# Reshaping a nanobody's interface with dihydroneopterin aldolase

The starting design is a nanobody that rests its three binding loops (CDRs) and part of its framework against helices and loops of its target, the folate biosynthesis enzyme dihydroneopterin aldolase. Nothing here comes from measurement; every structure and effect is predicted.

Target sequence: MADDKIILTGMLFYGHHGVTDEEQRLGQRFLVDVELETDTRAAGQRDDITQAVNYAAVYLSTKEVVEGESRRLIEAVAEGIASRILEEQPVRGARVRVTKPSPPIPGAVLSGAAVEIYRRGEVVGKPQKETLDGEKTTAV

Starting design: QLQLVESGGGLVQAGGSMRLSCAASGTIFMYYMGWHRQAPGKQRELVAKIRNRVAVYDDSVKGRFTISRDNTKNTVYLQMNSLKVEDTAVYYCAAVSIPNVDLEYWGQGTQVTVSS

Folding the sequences together gives this model.
Amino acid sequence: MADDKIILTGMLFYGHHGVTDEEQRLGQRFLVDVELETDTRAAGQRDDITQAVNYAAVYLSTKEVVEGESRRLIEAVAEGIASRILEEQPVRGARVRVTKPSPPIPGAVLSGAAVEIYRRGEVVGKPQKETLDGEKTTAV
Amino acid sequence: QLQLVESGGGLVQAGGSMRLSCAASGTIFMYYMGWHRQAPGKQRELVAKIRNRVAVYDDSVKGRFTISRDNTKNTVYLQMNSLKVEDTAVYYCAAVSIPNVDLEYWGQGTQVTVSS
């Protein structure tokens, strides 16, 4: 079985995550990269969108987490993103990298500080959870 | 421009069941879908919504109503069981564009009347 992936790179958002008052009040940019492990063969061979993972939905869920409730740790942001994706999408796994491109480290010269996690999807079955906590209220 | 047409409403006895359908004019793959209802003299309220494989329900209908979607038929369903008189309302199908959730589309509604 091939290890196909769907990849979203360089998703840039503005959020208020961090332990410092400046980060929480003023915010900063966060860069997110996501890789989704899934078999893409059925969608690709038939050119059939109903067999595809909806990466526009993945982008929206990522945006909602990063632009939503402030977290102290980028580890918590990454966990939130992975949890949303795995709950909503029928994928075997998700790799999530969250980067602060300009981390507030006095005197530091670097390109960013990041965490990268991998979380395996649960076995395919009937939905266990019928509510999405913390989701923005819209018409749907 | 997505157009939504509800069907399946009508008169039903309390304790009965009914299934509503919402047929879309195009693919629903790029939309989150849901059902709202508006009883006489009340504001429109969310009944159920579905984002991919996750469904969310108003507390008043949990365990009695089930939302589902069929992307190949571009149709969304609301299975309503154990109906109560207070479920009487006009039921509306709604869609929200992905990722631009500000773009909303609504059906014309279908009347559901639950008699005692």

Numbering is sequential along each chain, not an antibody scheme, and residues belong to the binder unless marked as the target's.

In CDR1, Phe29 lies against target Ile49, Ala52 and Asn54. Tyr32 joins Ile98 and Val101 of CDR3 in covering a nonpolar helical patch, target Ala56, Ala57 and Leu60. CDR2 faces a more acidic surface, where Arg51 forms a salt bridge with target Glu64. The end of the target chain, Ala139 and Val140, nestles among binder residues including His36, Val96 and Trp106.

Each design is made from, and compared with, the best one so far, called the template.

## CDR2 and the acidic surface

The first design changes Arg53 to Ile and Val54 to Lys. Set against the template, its predicted binding is far better. Arg53 hydrogen bonds to the backbone of target Leu86, Glu87 and Gln89. Ile53 instead lies along target Glu88, Gln89 and Pro90, with a backbone-to-backbone hydrogen bond to that glutamate. Lys54 keeps the valine's contacts with target Glu87 and Glu88 and adds salt bridges to target Glu87 and Glu130. Nearby, Lys49 pairs with target Glu135, while Arg51 and Asn52 gain contacts with target Glu88. Closer packing and complementary charge may both contribute, though their shares cannot be separated. Both mutations enter the template.

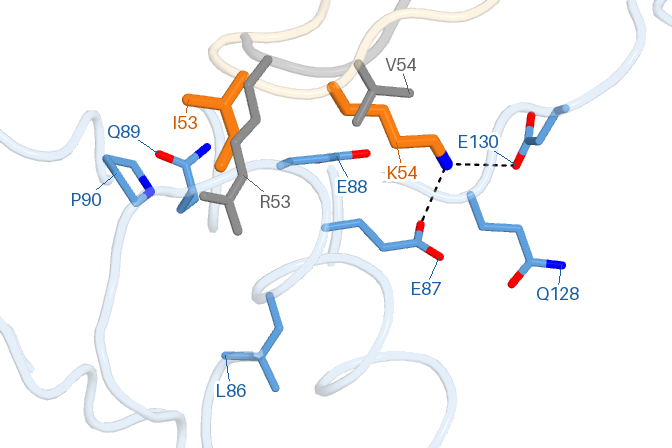
Arg53 to Ile and Val54 to Lys near target Glu87, Glu88, Pro90 and Glu130, with old side chains gray, new ones orange and target residues blue. Each close-up shows one of several predicted models, with close polar atoms joined by dashes; only those that persist from model to model count as bonds in the text.

In terms of predicted binding, Arg51 to Thr makes the binder far inferior to the template. Arginine reaches target Glu64 and leans on target Glu88, despite the nearby positive charge of target Arg84. The threonine design cannot be placed reliably on the target, so its contacts are unknown, but a short, neutral side chain presumably cannot replace the salt bridge. Arg51 stays.

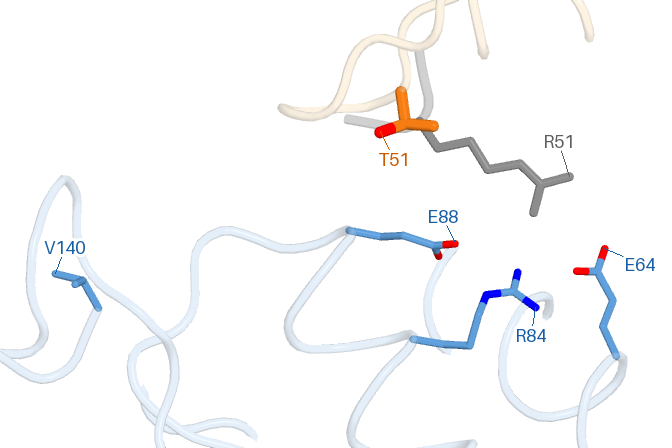
Arg51 to Thr, with target Glu64, Arg84 and Glu88.

## Around the target's tail and the CDR2 loop

The Gly34 to Tyr design is predicted to bind worse than the template. Gly34, in CDR1, only grazes target Val140, and tyrosine finds no lasting contact. His36 loses its hydrogen bond and packing with target Ala139, and Lys49 leaves target Val140. New contacts appear, from His36 to target Thr137, Trp106 to target Thr138 and Arg51 to target Glu88, the last a salt bridge. The bulky ring seems to displace the tail at a cost these do not repay, and glycine is kept.

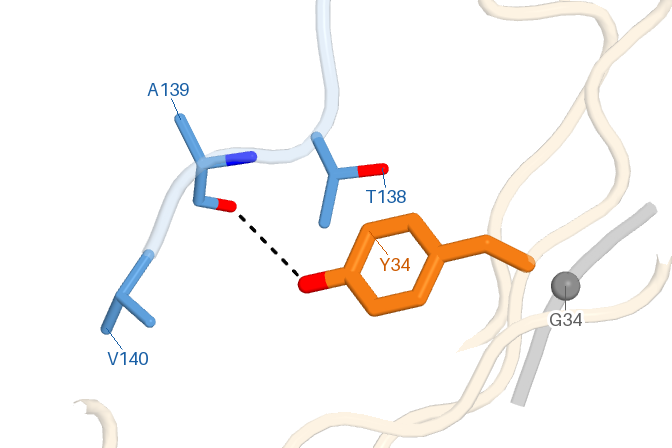
Gly34 to Tyr, with target Thr138, Ala139 and Val140.

Gly34 to Ala together with Asn52 to Phe is expected to be strongly detrimental to binding. In the template, Asn52 hydrogen bonds to target Gln89 and the backbone of target Glu88. A phenyl ring offers no such bonding and needs more room, while alanine might crowd the tail. With no dependable arrangement to inspect, either could be responsible. Neither is carried forward.

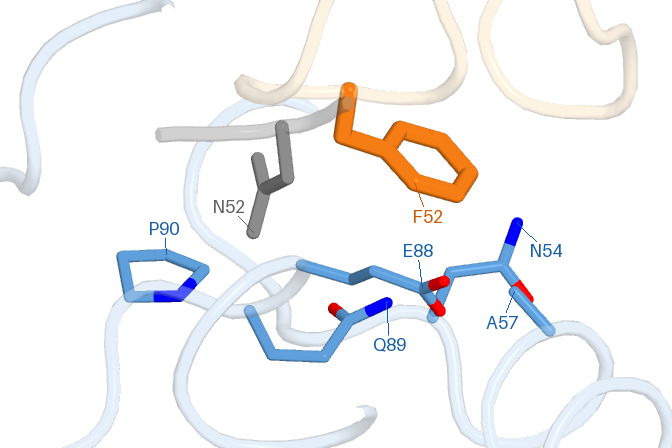
Asn52 to Phe, with target Asn54, Glu88 and Gln89.

## Charged contacts and their surroundings

The next design combines Lys54 to Glu with Val101 to Ala. Its modelled binding is judged far worse than the template's, and no trustworthy complex emerges. Glutamate puts a negative charge where lysine pairs with target Glu87 and Glu130, and alanine shortens the side chain that meets target Leu60. Repulsion and lost packing are both plausible causes. The template is unchanged.

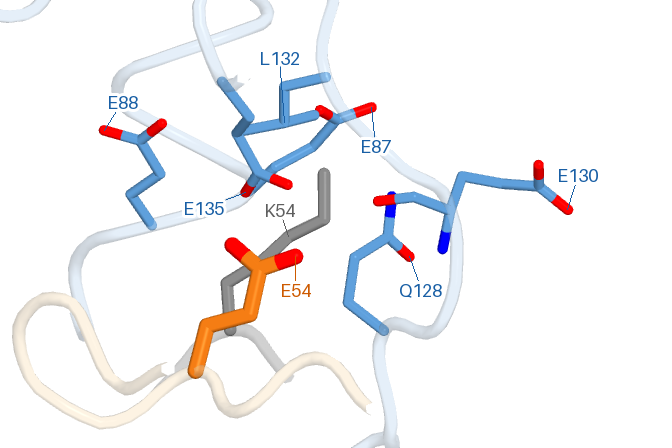
Lys54 to Glu, with target Glu87, Glu88 and Glu130.

For binding the target, Arg51 to Asp with Tyr57 to Phe is predicted to be much inferior to the template. The new contacts are uncertain. Aspartate would face target Glu64 with a like charge, which probably matters more than removing the hydroxyl from Tyr57, a residue resting on target Lys129. This design cannot separate the two effects, and both mutations are dropped.

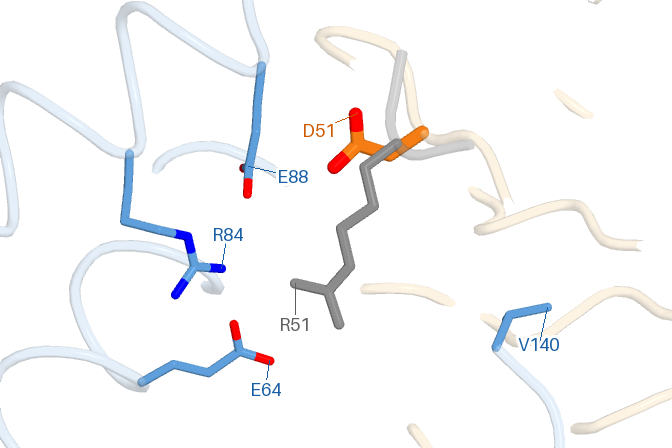
Arg51 to Asp laid onto the template's pose, with target Glu64, Arg84 and Glu88.

## CDR1 and the helix beside it

The design with Phe29 to Thr and Met30 to Leu is computed to bind far worse. Phe29 spreads over target Ile49, Ala52 and Asn54, whereas Met30 merely brushes target Asn54 and Ala56. No clear binding position is found for the pair. Losing the broad aromatic surface is the likelier cause, although leucine could also alter the loop. The template keeps both original residues.

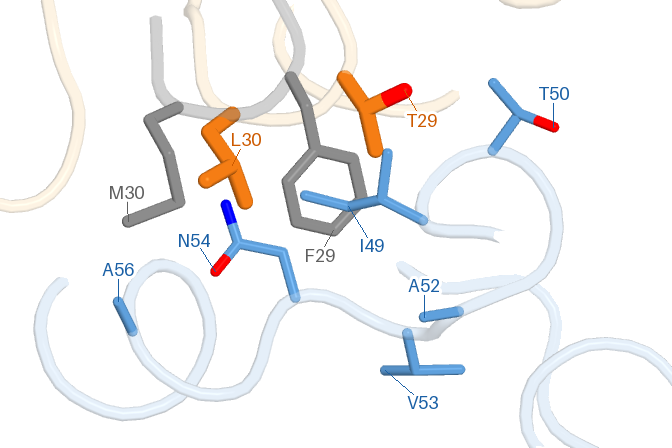
Phe29 to Thr and Met30 to Leu, with target Ile49, Ala52, Asn54 and Ala56.

Arg51 to Asn is predicted to be highly detrimental relative to the template, and its placement is again unreliable. Asparagine can form hydrogen bonds, but like threonine it lacks the length and charge with which arginine meets Glu64 on the target helix. These two single mutations suggest that polarity alone is insufficient here, and Arg51 remains.

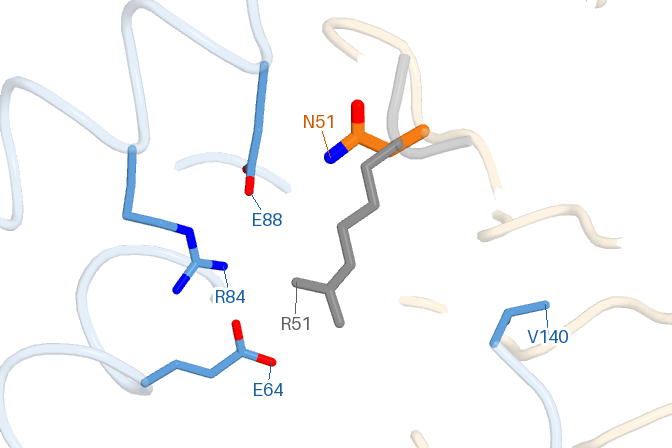
Arg51 to Asn laid onto the template's pose, with target Glu64, Arg84 and Glu88.

Phe29 to His and Val96 to Leu are assessed together, and predicted binding comes out far worse. Histidine retains a ring but brings polarity to the patch around target Ile49. Leucine adds bulk where valine fits against target Ala139 and Val140. Either mismatch could explain the result, but there is no credible structure to distinguish them. Both are set aside.

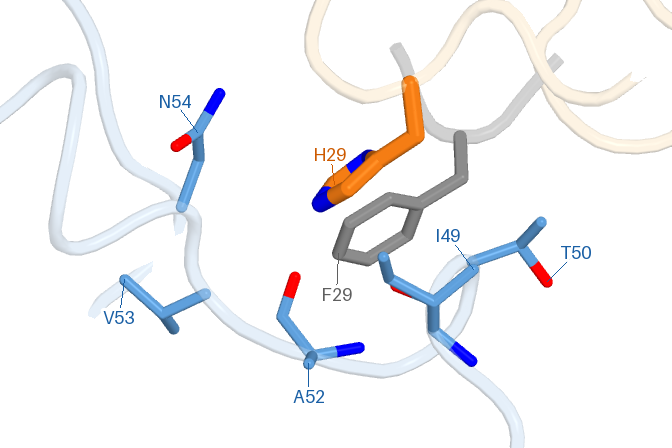
Phe29 to His, with target Ile49, Ala52 and Asn54.

## Along CDR2 and the target's loops

In computed binding, Val56 to Thr makes the binder superior to the template. Valine contacts target Glu130 and Leu132, while threonine only skims the leucine. Arg51's packing and Asn52's hydrogen bond with target Glu88 also disappear, so the contacts do not explain the gain. A hydroxyl on a side chain of similar size may simply suit these polar surroundings. Thr56 joins the template.

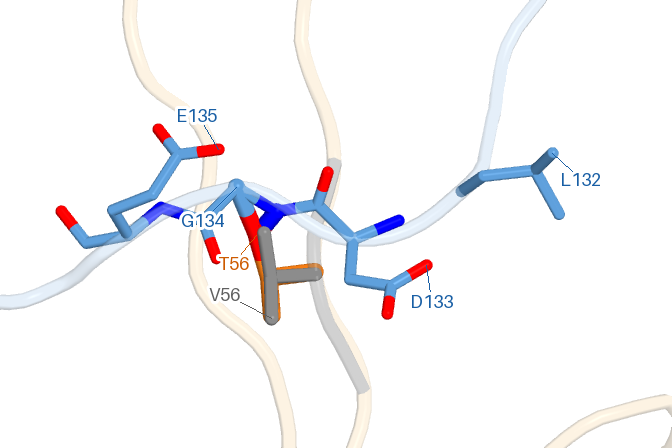
Val56 to Thr, with the old binder laid onto the new pose beside target Leu132, Asp133 and Glu135.

The design carrying Lys49 to Trp and Ile53 to Asn is expected to bind far worse. Lys49 lightly touches target Glu135 and Lys136 in this template, and Ile53 lines target Glu88 through Pro90. The design has no well-defined position on the target. Tryptophan may be too bulky, and asparagine may give up useful nonpolar packing. Neither is kept.

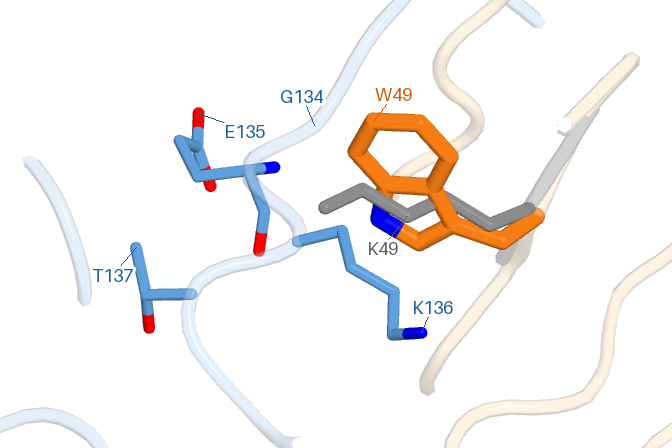
Lys49 to Trp laid onto the template's pose, with target Glu135 and Lys136.

Ala55 to Pro is modelled as very detrimental to binding. Neither residue holds a steady contact with the target, yet the binder shifts. Ile53 loses its backbone hydrogen bond with target Glu88, Lys54 stops packing there, and Tyr32 leaves target Ala57, although Asn52 regains its bond to the target Glu88 backbone. Proline restricts backbone geometry and probably moves its neighbours out of place, showing how a position can matter without touching the target. Alanine stays.

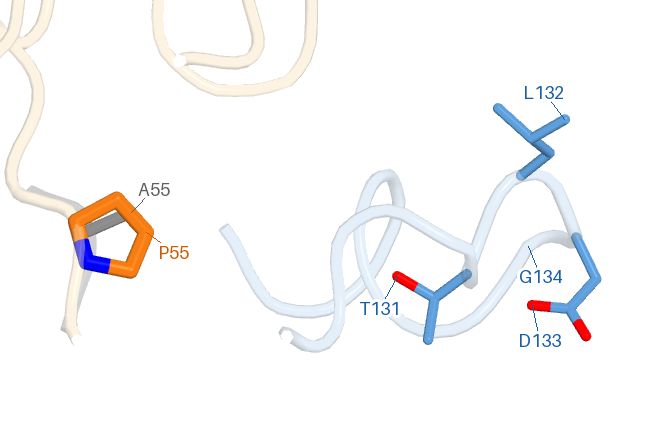
Ala55 to Pro, with target Thr131, Leu132 and Asp133.

Another design pairs Ala55 to His with Tyr57 to Leu. Compared with the template, its predicted binding is far worse. Ala55 has no stable partner, Tyr57 only brushes target Thr131 and Leu132, and the new design cannot be positioned with confidence. Contacts therefore explain little, though a change in CDR2's shape is possible. The template stands.

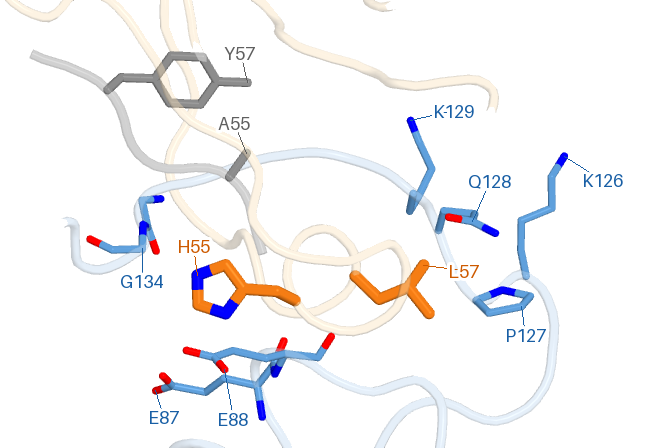
Ala55 to His and Tyr57 to Leu laid onto the template's pose, with target Glu87, Glu88, Lys129 and Asp133.

Arg51 to His with Thr56 to Tyr leaves the binder far inferior in predicted binding. Histidine rests on target Glu88 but does not reproduce the salt bridge to target Glu64. Tyrosine makes more contact than threonine, hydrogen bonding to target Glu88 and lying against target Leu132, while Lys54 loses its salt bridge to target Glu87. The added contacts apparently do not offset the lost charge pairs, and neither mutation is retained.

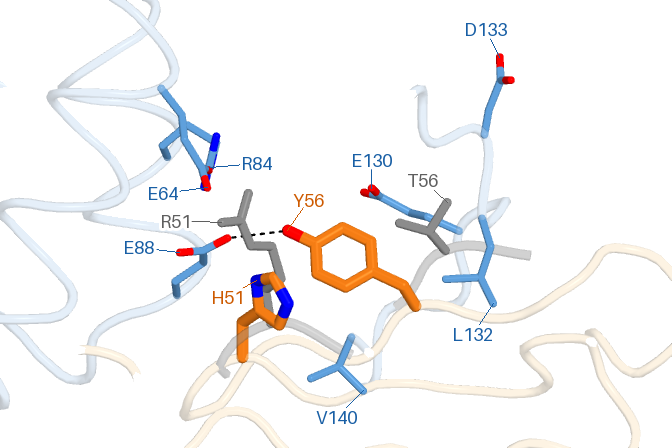
Arg51 to His and Thr56 to Tyr, with target Glu64, Glu88 and Leu132.

The design with Asn52 to Gly and Pro99 to Leu is predicted to bind better than the template. Glycine gives up asparagine's hydrogen bond and packing with target Gln89 and just grazes target Glu88. In CDR3, leucine lightly touches target Ala56, where proline has no steady contact. Arg51 regains its packing on target Glu88 and hydrogen bonds to the backbone of target Val140, while Tyr32 leaves target Ala57 and Thr72 leaves target Thr50. Both mutations allow more backbone freedom, which may help the loops settle, but neither can be credited alone. Both are carried forward.

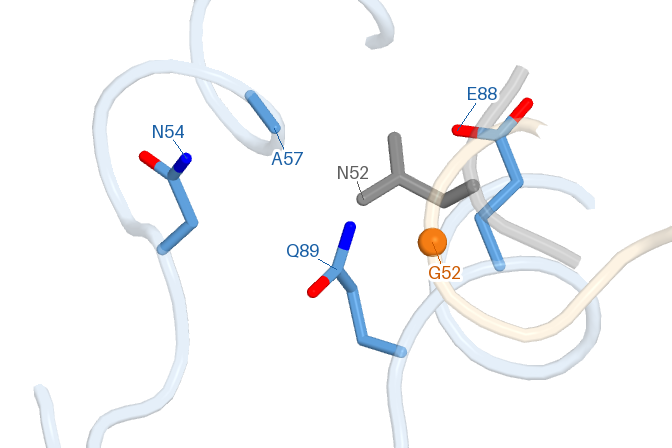
Asn52 to Gly, with target Asn54, Ala57, Glu88 and Gln89.

## The interface as a whole

The best design overall carries Asn52 to Gly, Arg53 to Ile, Val54 to Lys, Val56 to Thr and Pro99 to Leu. It is predicted to bind far better than the start, with moderate confidence in the modelled interface.

Final design: QLQLVESGGGLVQAGGSMRLSCAASGTIFMYYMGWHRQAPGKQRELVAKIRGIKATYDDSVKGRFTISRDNTKNTVYLQMNSLKVEDTAVYYCAAVSILNVDLEYWGQGTQVTVSS

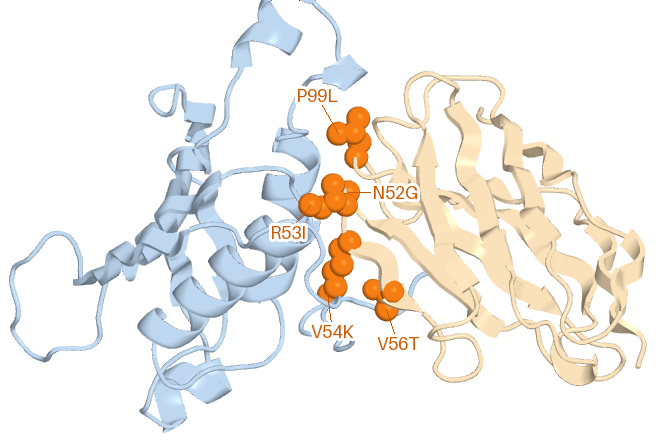
The whole final complex, with the target pale blue, the binder pale orange and side chains that differ from the start as orange spheres.

Against this target, the predictions favor long, positive side chains facing particular glutamates: Arg51 for target Glu64 and Lys54 for target Glu87, with Lys49 near target Glu135. The evidence is most direct for Arg51. They also favor nonpolar packing, from Ile53 along target Glu88 to Pro90, from an aromatic Phe29 beside target Ile49, and from a compact Val96 at the tail, although these positions are changed only in pairs. Tyr32, Ile98 and Val101 cover target Leu60, and His36 holds the backbone of target Ala139.

Around these contacts, the predictions prefer small residues: Gly34, Ala55, a polar Thr56, and Gly52 in company with Leu99. They argue against short, neutral side chains at 51, a bulky ring at 34 and proline at 55. On the less direct evidence of paired mutations, they also argue against acidic residues at 51 or 54 and polar replacements for Phe29 or Ile53.